# Mutational analysis of a minibinder against SdhE

The starting design is a helical minibinder of 76 residues that rests its first two helices against the bacterial FAD assembly factor SdhE. All structures and binding effects described here are inferred by computation, not observed in experiments.

Target sequence: MNSSAPVTSSSPPPTGRDENEIVDPLAARRRRLHYRSWHRGTKEADILIGGFCDKHLADWGEAEIQWYEQLLEETDVDIMAWAIGTAPVPERYQGEIMSAMQALDYLSTP

Starting binder sequence: PLSEERIIRLFKLLKEFAEAYPEMRRNGDPRAIKIKALIQKVFGDLIGGELNAEKLEKYRDDMRSEWKEFKKEKAQ

Co-folded model of the target and the binder:
């Protein structure tokens, strides 16, 4: 279904996505980050990175989103090594968000 | 096939070992070399996509055995 903005019918407003962007001006960036976090290319990376994203993404402002956008440009090998602690975190990524990623408390399964 | 639960448990076990390793090295614990090699081997298979259920169970058993011995010696 392709809804266009100039629709003149009495149909209901576009679903979810447009309302989220109106209420949350960073919504498009959050949706892109969520998608990228869960489509890393291996099940292991998806679980770690996607699980972290699911717990924390909604709470982030622009600075945290920008930081995460930069992080996701790094290789999954590096991201996972930093998060698990098998390699030191580069200074540019050190901080509260990385510490939260290293906590691994977001990896609960139902 | 590897379950999500098994993968998550391996991540947490790797983290416990990675956190313990610096203390082992500082204290001159002779197991530090073996623990580092085990961490590197497990992580290498993880990122290489070469984990299967048999390897995961073996790695988990090996790591738990080393961790148990470490805790016994630290308590002394």
């Amino acid at each position: 279904m392709n809804s266009s903005a100039p629709v003149t019918s009495s149909s209901p407003p576009p679903t979810g996505r447009d309302e989220n962007e109106i209420v949350d001006p960073l919504a498009a960036r959050r949706r892109r980050l969520h998608y990228r976090s869960w489509h890393r290319g291996t099940k292991e990376a998806d679980i770690l990175i996607g699980g972290f994203c699911d717990k924390h993404l909604a709470d982030w402002g622009e600075a945290e989103i920008q930081w995460y956008e930069q992080l996701l440009e790094e290789t999954d090998v590096d991201i996972m090594a930093w998060a698990i602690g098998t390699a030191p975190v580069p200074e540019r990524y050190q901080g509260e968000i990385m510490s939260a990623m290293q906590a691994l408390d977001y990896l609960s399964t139902p | 096939p590897l379950s999500e639960e098994r993968i998550i448990r391996l991540f947490k076990l790797l983290k416990e070992f990675a956190e313990a390793y610096p203390e082992m090295r500082r204290n001159g614990d002779p197991r530090a070399i073996k623990i580092k090699a085990l961490i590197q081997k497990v992580f290498g298979d993880l990122i290489g996509g070469e984990l299967n259920a048999e390897k995961l169970e073996k790695y988990r058993d090996d790591m738990r055995s080393e961790w148990k011995e470490f805790k016994k010696e630290k308590a002394q």

On binder helix 1, E4, I7 and I8 gather around target I47, while F11 lies among target E44, L48, M80, I84 and L107. Binder L14, K15 and A18 extend the interface over target I84, G85, A103 and L104. From helix 2, binder I39 meets target T86, binder F43 covers target M80, A81 and I84, binder L46 touches target E44, and binder I47 touches target V77. Binder L2 adds a backbone hydrogen bond to target K43.

All mutations are in the binder. Each variant is built on, and compared with, the best design so far, called the baseline.

## 1. L46->F

Predicted affinity after L46->F stands below that of the baseline. The leucine on helix 2 lies against target E44, whereas the phenylalanine variant cannot be placed reliably on the target. A rigid aromatic ring may fit poorly here, and the starting design remains the baseline.

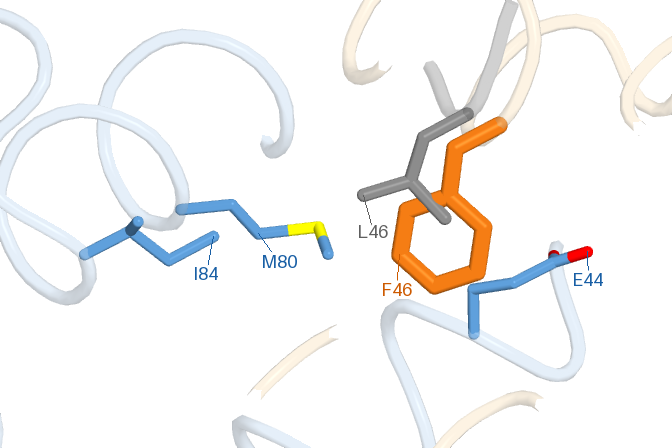
L46->F near target E44, M80 and I84, with the old side chain in gray, the new one in orange and target residues in blue. In every panel, a dashed line is a polar contact in that particular model; only those that persist from model to model count as bonds in the text.

## 2. K15->R/L46->M

After K15->R/L46->M, the binder is predicted to bind tighter. On helix 1, K15 rests against target A103 and L104; the arginine contacts target I84 and L104 and hydrogen-bonds to the backbone of I84 and Q102. Its guanidinium group offers several donors, which suits exposed backbone carbonyls. The flexible M46 retains target E44 and also reaches M80.

Elsewhere, binder A18 gains target T86, while binder I8 and F43 lose target I47 and I84, respectively. Either mutation could account for the improvement, and both enter the baseline.

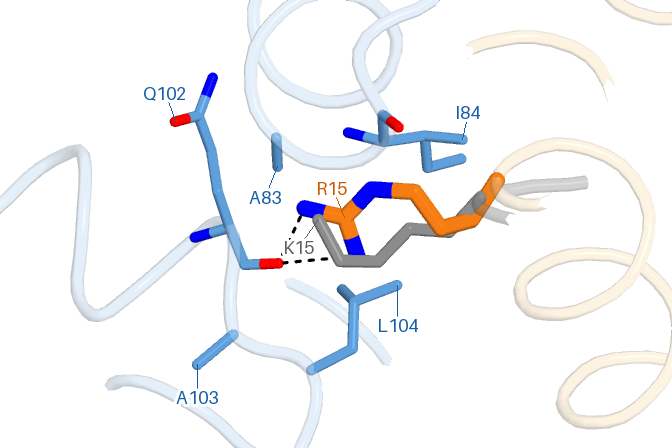
K15->R with target A83, I84, Q102, A103 and L104.

## 3. L51->E

The computed binding outlook for L51->E is strongly negative. This loop leucine only grazes target E44, and the glutamate holds no lasting contact. Binder F43 regains target I84, but binder M46 loses target M80. Repulsion between the new carboxylate and target E44 could explain so large an effect at so marginal a contact. L51 stays.

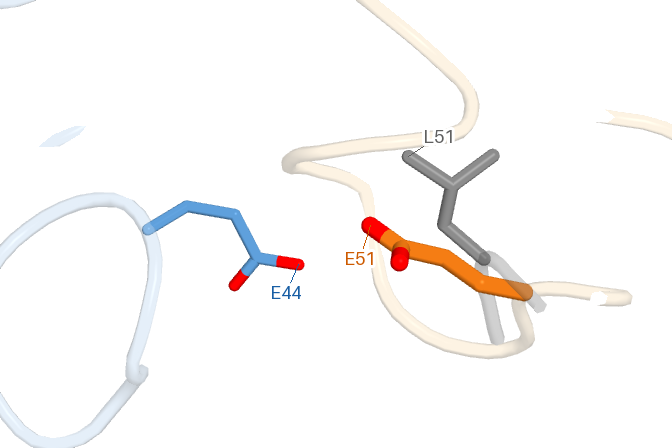
L51->E beside target E44.

## 4. I7->K/I8->W

After I7->K/I8->W, the binder is expected to show roughly the same affinity as the baseline. On helix 1, I7 contacts target K43, E44 and I47, and I8 contacts target L107. Neither replacement engages the target steadily, and the binder adopts a different pose. The result therefore says little about what the original arrangement tolerates, and the pair is not kept.

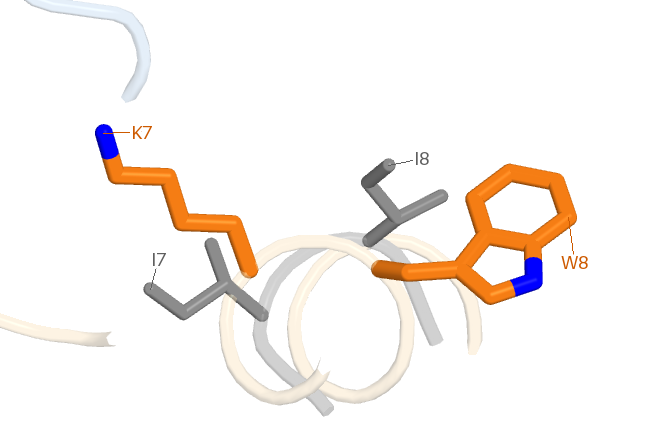
I7->K/I8->W, with the old binder laid onto the new pose and no target residue close enough to be drawn.

## 5. S3->Q/E5->V

The S3->Q/E5->V variant is classed as affinity-neutral in the prediction. Glutamine gives up the loop serine's faint contact with target K43, while valine on helix 1 brushes target T109 and P110, where E5 has no stable partner. Binder I8 and L51 gain contacts with target I47 and E44, respectively, and binder K12 hydrogen-bonds to the target L107 backbone. These additions bring no clear benefit, so the baseline is unchanged.

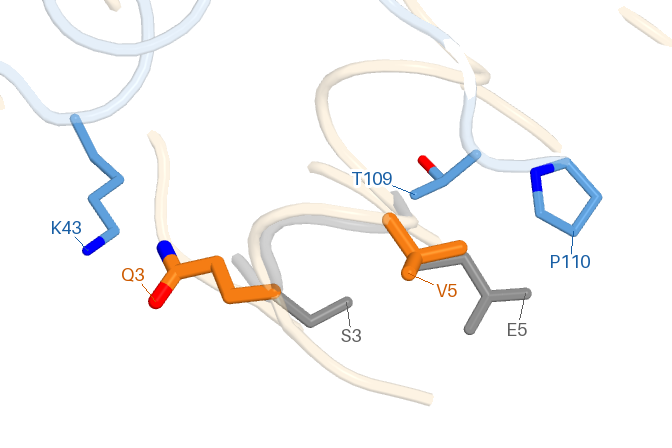
S3->Q/E5->V with target K43, T109 and P110.

## 6. I7->V/M46->K

For the I7->V/M46->K variant, modelled affinity falls sharply, and no dependable pose emerges. Valine shortens the side chain that spans target K43, E44 and I47. Lysine could in principle pair with target E44, but it also brings a charge to where methionine meets the nonpolar target M80. The two effects cannot be separated, and both mutations are dropped.

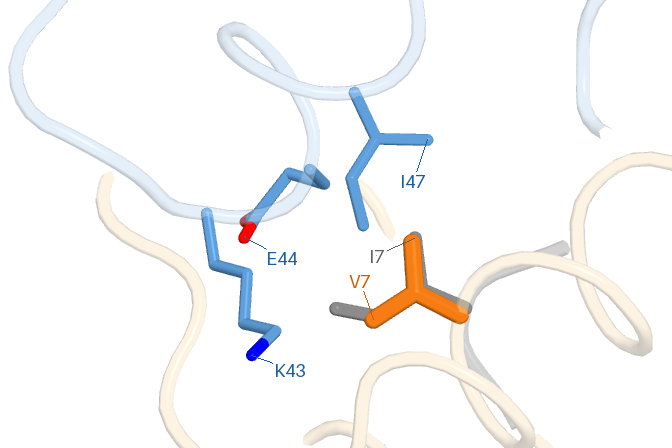
I7->V with target K43, E44 and I47.

## 7. S3->T

Predicted affinity after S3->T stands about level with that of the baseline. Both small hydroxyl side chains only skim target K43 from the binder's N-terminal loop, so the added methyl group appears to find nothing useful. S3 is retained.

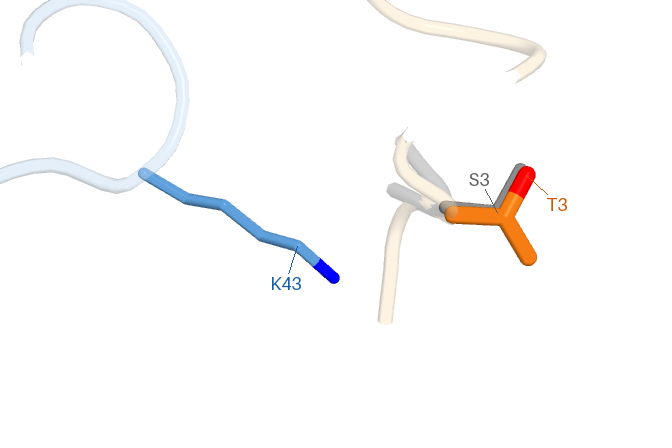
S3->T beside target K43.

## 8. R15->I

After R15->I, the binder is expected to bind far more loosely. Arginine ties helix 1 to the backbone of target I84 and Q102, while the isoleucine variant has no well-defined placement. A short, branched hydrocarbon cannot donate those hydrogen bonds, which probably explains the loss. R15 stays.

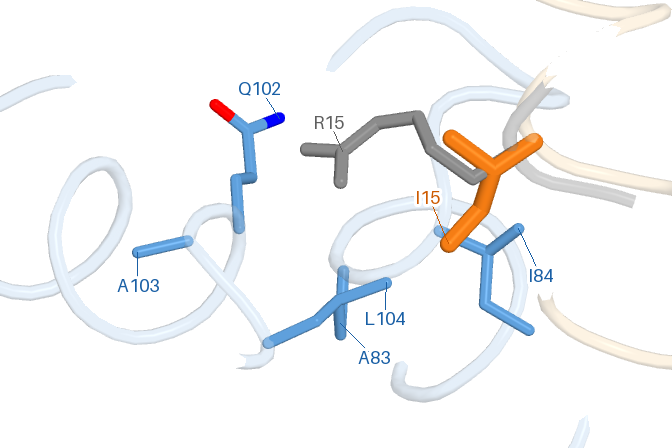
R15->I, with the variant laid onto the earlier design's pose, near target A83, I84, Q102, A103 and L104.

## 9. E4->W/F43->L

For E4->W/F43->L, the predicted binding outlook is much poorer than the baseline's. E4 on helix 1 lies against target I47, and F43 on helix 2 now covers target V77, M80, A81 and T86. The variant's pose is too uncertain to assign contacts. Added bulk at position 4, loss of the ring at position 43, or both may be responsible, and neither mutation is kept.

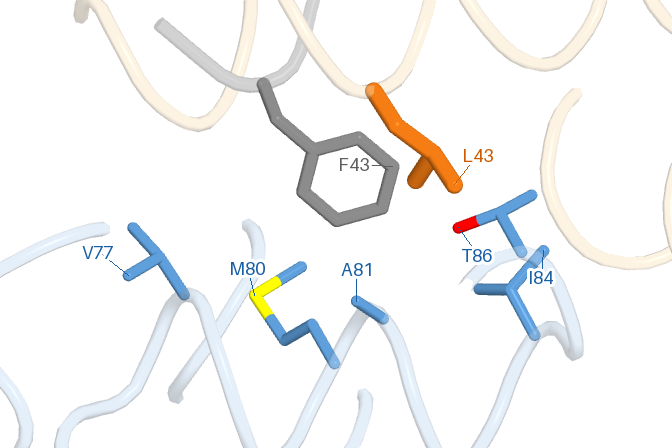
F43->L with target V77, M80, A81, I84 and T86.

## 10. I39->F

After I39->F, the binder shows a computed loss in affinity. Both side chains contact target T86 from helix 2, so the larger ring gains no new partner. The contacts do not explain the decline, and I39 is retained.

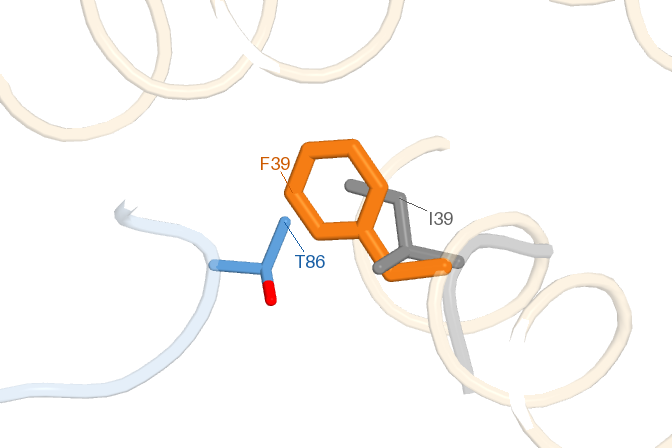
I39->F beside target T86.

## 11. F43->L

On its own, F43->L is predicted to be strongly affinity-reducing. Phenylalanine spreads across target V77, M80, A81 and T86, whereas leucine makes only glancing contact with target I84 and T86. This largely nonpolar surface seems to need the reach and flat face of the ring. The mutation could alone account for the loss in variant 9, although the effect of E4->W remains unknown. F43 stays.

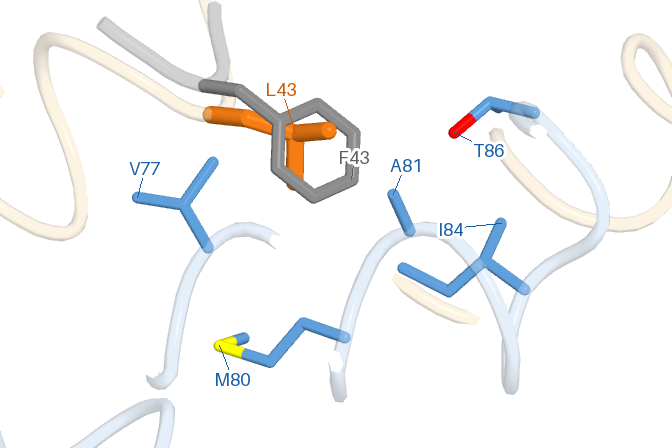
F43->L among target V77, M80, A81, I84 and T86.

## 12. I47->A

For the I47->A variant, predicted affinity rises relative to the baseline. Binder I47 on helix 2 presses against target V77, which alanine scarcely reaches, and binder I8 gains a contact with target T109. Removing bulk may let the helices settle more comfortably on the target, so a residue that makes contact is not necessarily helping. A47 joins the baseline.

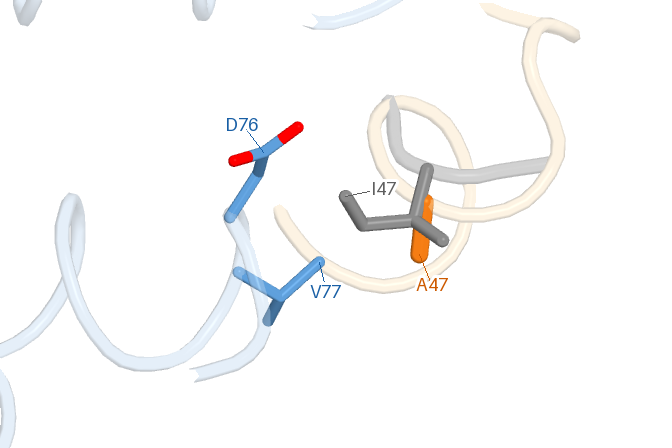
Binder I47->A with target D76 and V77.

## 13. F11->I/E16->R

Computed affinity after F11->I/E16->R stands above that of the baseline. Isoleucine keeps the phenylalanine's hydrophobic partners, target L48, I84 and L107, but no longer meets target E44. Neighboring binder K12 now lies against target L107 and hydrogen-bonds to its backbone, perhaps because a smaller residue lets helix 1 approach more closely.

Position 16 has no persistent contact before or after, though its charge reversal could act at a distance. Neither mutation can be credited alone, and both are carried forward.

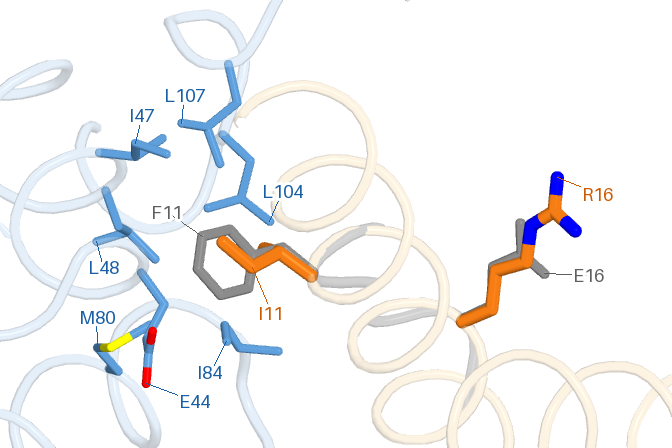
F11->I/E16->R with target E44, I47, L48, M80, I84, L104 and L107.

## 14. R15->F

After R15->F, the binder is predicted to bind much more weakly. In the current baseline, arginine hydrogen-bonds to the backbone of target A83, I84 and Q102 and leans on I84 and L104. With phenylalanine, no trustworthy pose is found. Together with R15->I, this suggests that hydrophobic bulk cannot replace hydrogen-bond donors here. R15 again stays.

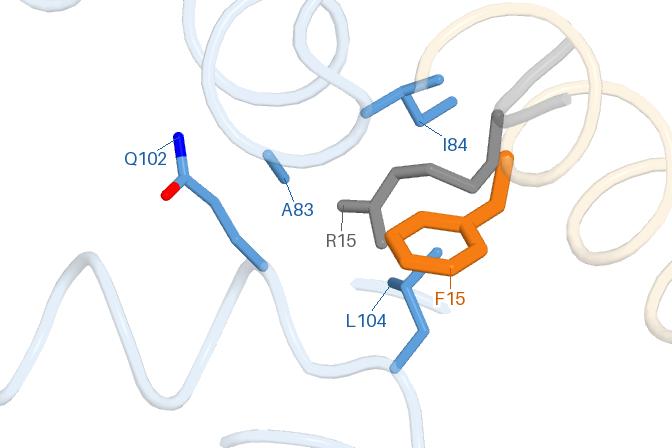
R15->F with target A83, I84, Q102 and L104.

## 15. I11->Y

The modelled binding outlook for I11->Y is strongly unfavorable. Tyrosine retains target L48, I84 and L107, adds E44 and M80, and hydrogen-bonds to the E44 backbone, while binder K12 loses its packing against target L107. The longer contact list may conceal crowding, or the cost of burying a hydroxyl group in mostly nonpolar surroundings. I11 is retained.

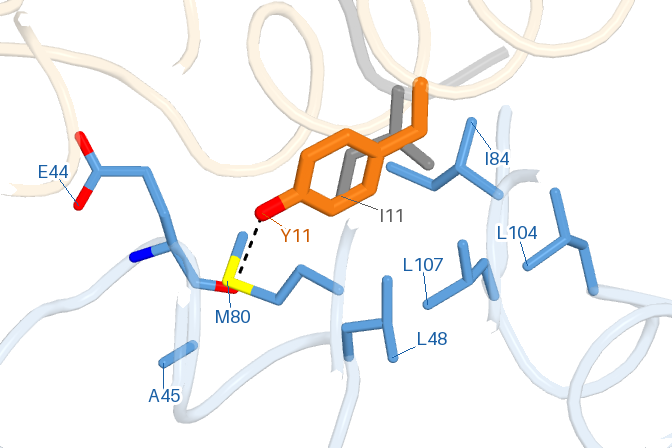
I11->Y with target E44, A45, L48, M80, I84, L104 and L107.

## 16. L51->V

After L51->V, the binder shows approximate parity with the baseline in predicted affinity. Valine, like leucine, only brushes target E44. Binder I11 gains target L104, while binder L14 and M46 lose target I84 and M80, respectively. The contrast with L51->E suggests that this loop position tolerates a smaller nonpolar residue but not a negative charge. The baseline keeps L51.

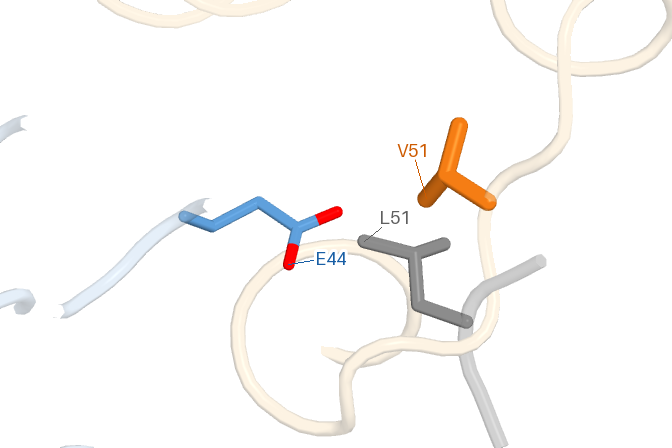
L51->V beside target E44.

## 17. E5->R

The prediction classes E5->R as affinity-enhancing. Near the start of helix 1, E5 by now contacts the target's last residue, P110, whereas arginine lies against target T109. Binder I11 and K12 both gain target L104. A positive side chain may suit the target's C-terminal end better than a negative one. Merely removing the charge, as in variant 5, gives no clear gain, although that test involves a second mutation and an earlier baseline. R5 is carried forward.

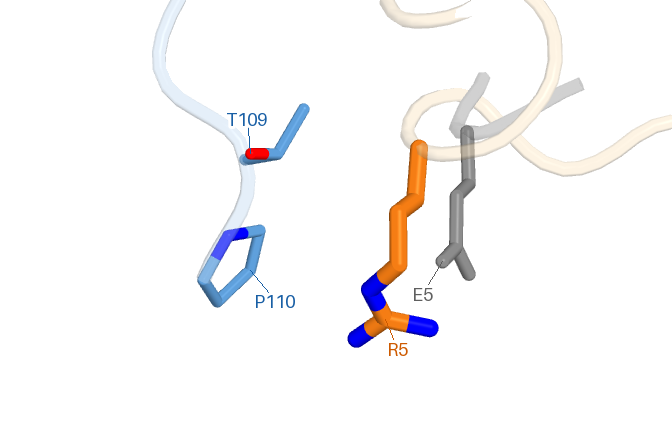
E5->R with target T109 and P110.

## 18. S65->K

For the S65->K variant, computed affinity stays about level. Position 65 sits on helix 3, and neither serine nor lysine keeps contact with the target, consistent with a neutral change. The mutation is not adopted.

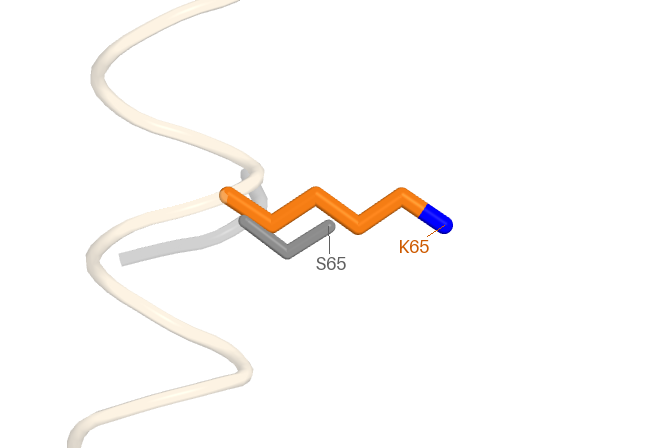
S65->K, with no target residue close enough to be drawn.

## 19. R60->Q

Predicted affinity after R60->Q stands below that of the baseline. Neither residue engages the target from helix 3, yet contacts shift along helix 1. Binder R5 loses target T109, and binder I11 and K12 lose target L104. In exchange, I11 gains target L48, binder A18 gains target T86, and binder R15 hydrogen-bonds to the target A83 backbone. The contacts give no direct explanation, though an effect on the binder's fold or charge is possible. R60 stays.

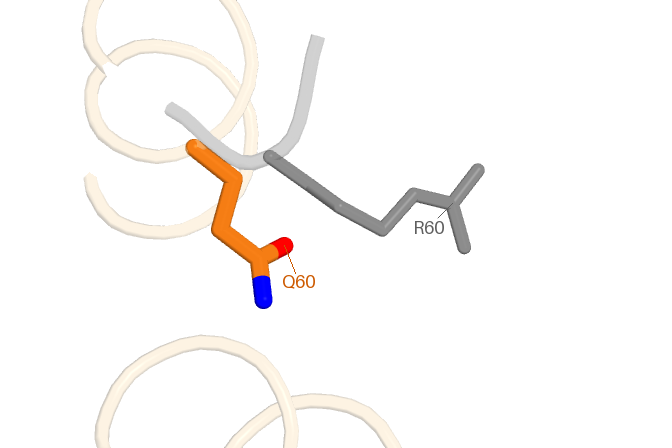
R60->Q, with no target residue near enough to be drawn.

## Final design

The best design is variant 17, which carries E5->R/F11->I/K15->R/E16->R/L46->M/I47->A. It is predicted to bind far better than the starting design, and its interface is modelled with confidence.

Final binder sequence: PLSERRIIRLIKLLRRFAEAYPEMRRNGDPRAIKIKALIQKVFGDMAGGELNAEKLEKYRDDMRSEWKEFKKEKAQ

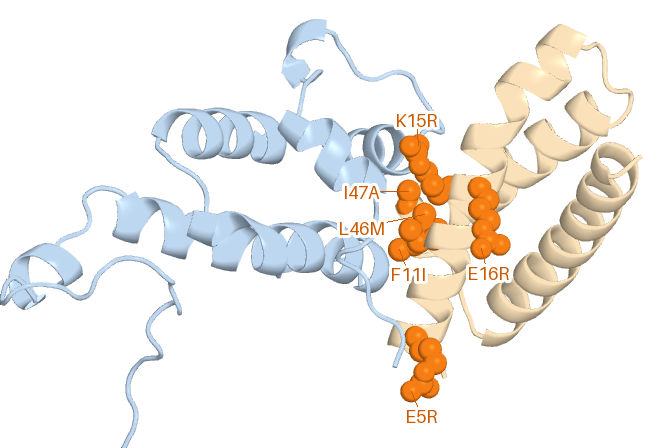
The whole final complex, with the target in pale blue, the binder in pale orange and the side chains that differ from the start as orange spheres.

## What SdhE wants from a binder

The predictions favor an interface built around target I84 by three binder residues. Arginine at position 15 donates hydrogen bonds to the backbone of target I84 and Q102. Phenylalanine at 43 covers the target surface between V77 and T86. A nonpolar residue at 11, isoleucine in the best design, sits among target I84, L104 and L107.

Around this core, the favored binder has isoleucines at 7 and 8 against target I47, K12 at the target L107 backbone, isoleucine at 39 and a small residue at 47. It also has arginine at 5, near the target's C-terminus, and retains R60 away from the interface. Binder M46, which bridges target E44 and M80, and binder R16 are supported only as members of paired mutations.

The predictions argue against hydrophobic replacements at binder position 15, leucine at 43, tyrosine at 11, phenylalanine at 39 or 46, and a negative charge at 51 near target E44. Overall, they favor side chains matched to each site in size and polarity over those that simply add bulk or contacts.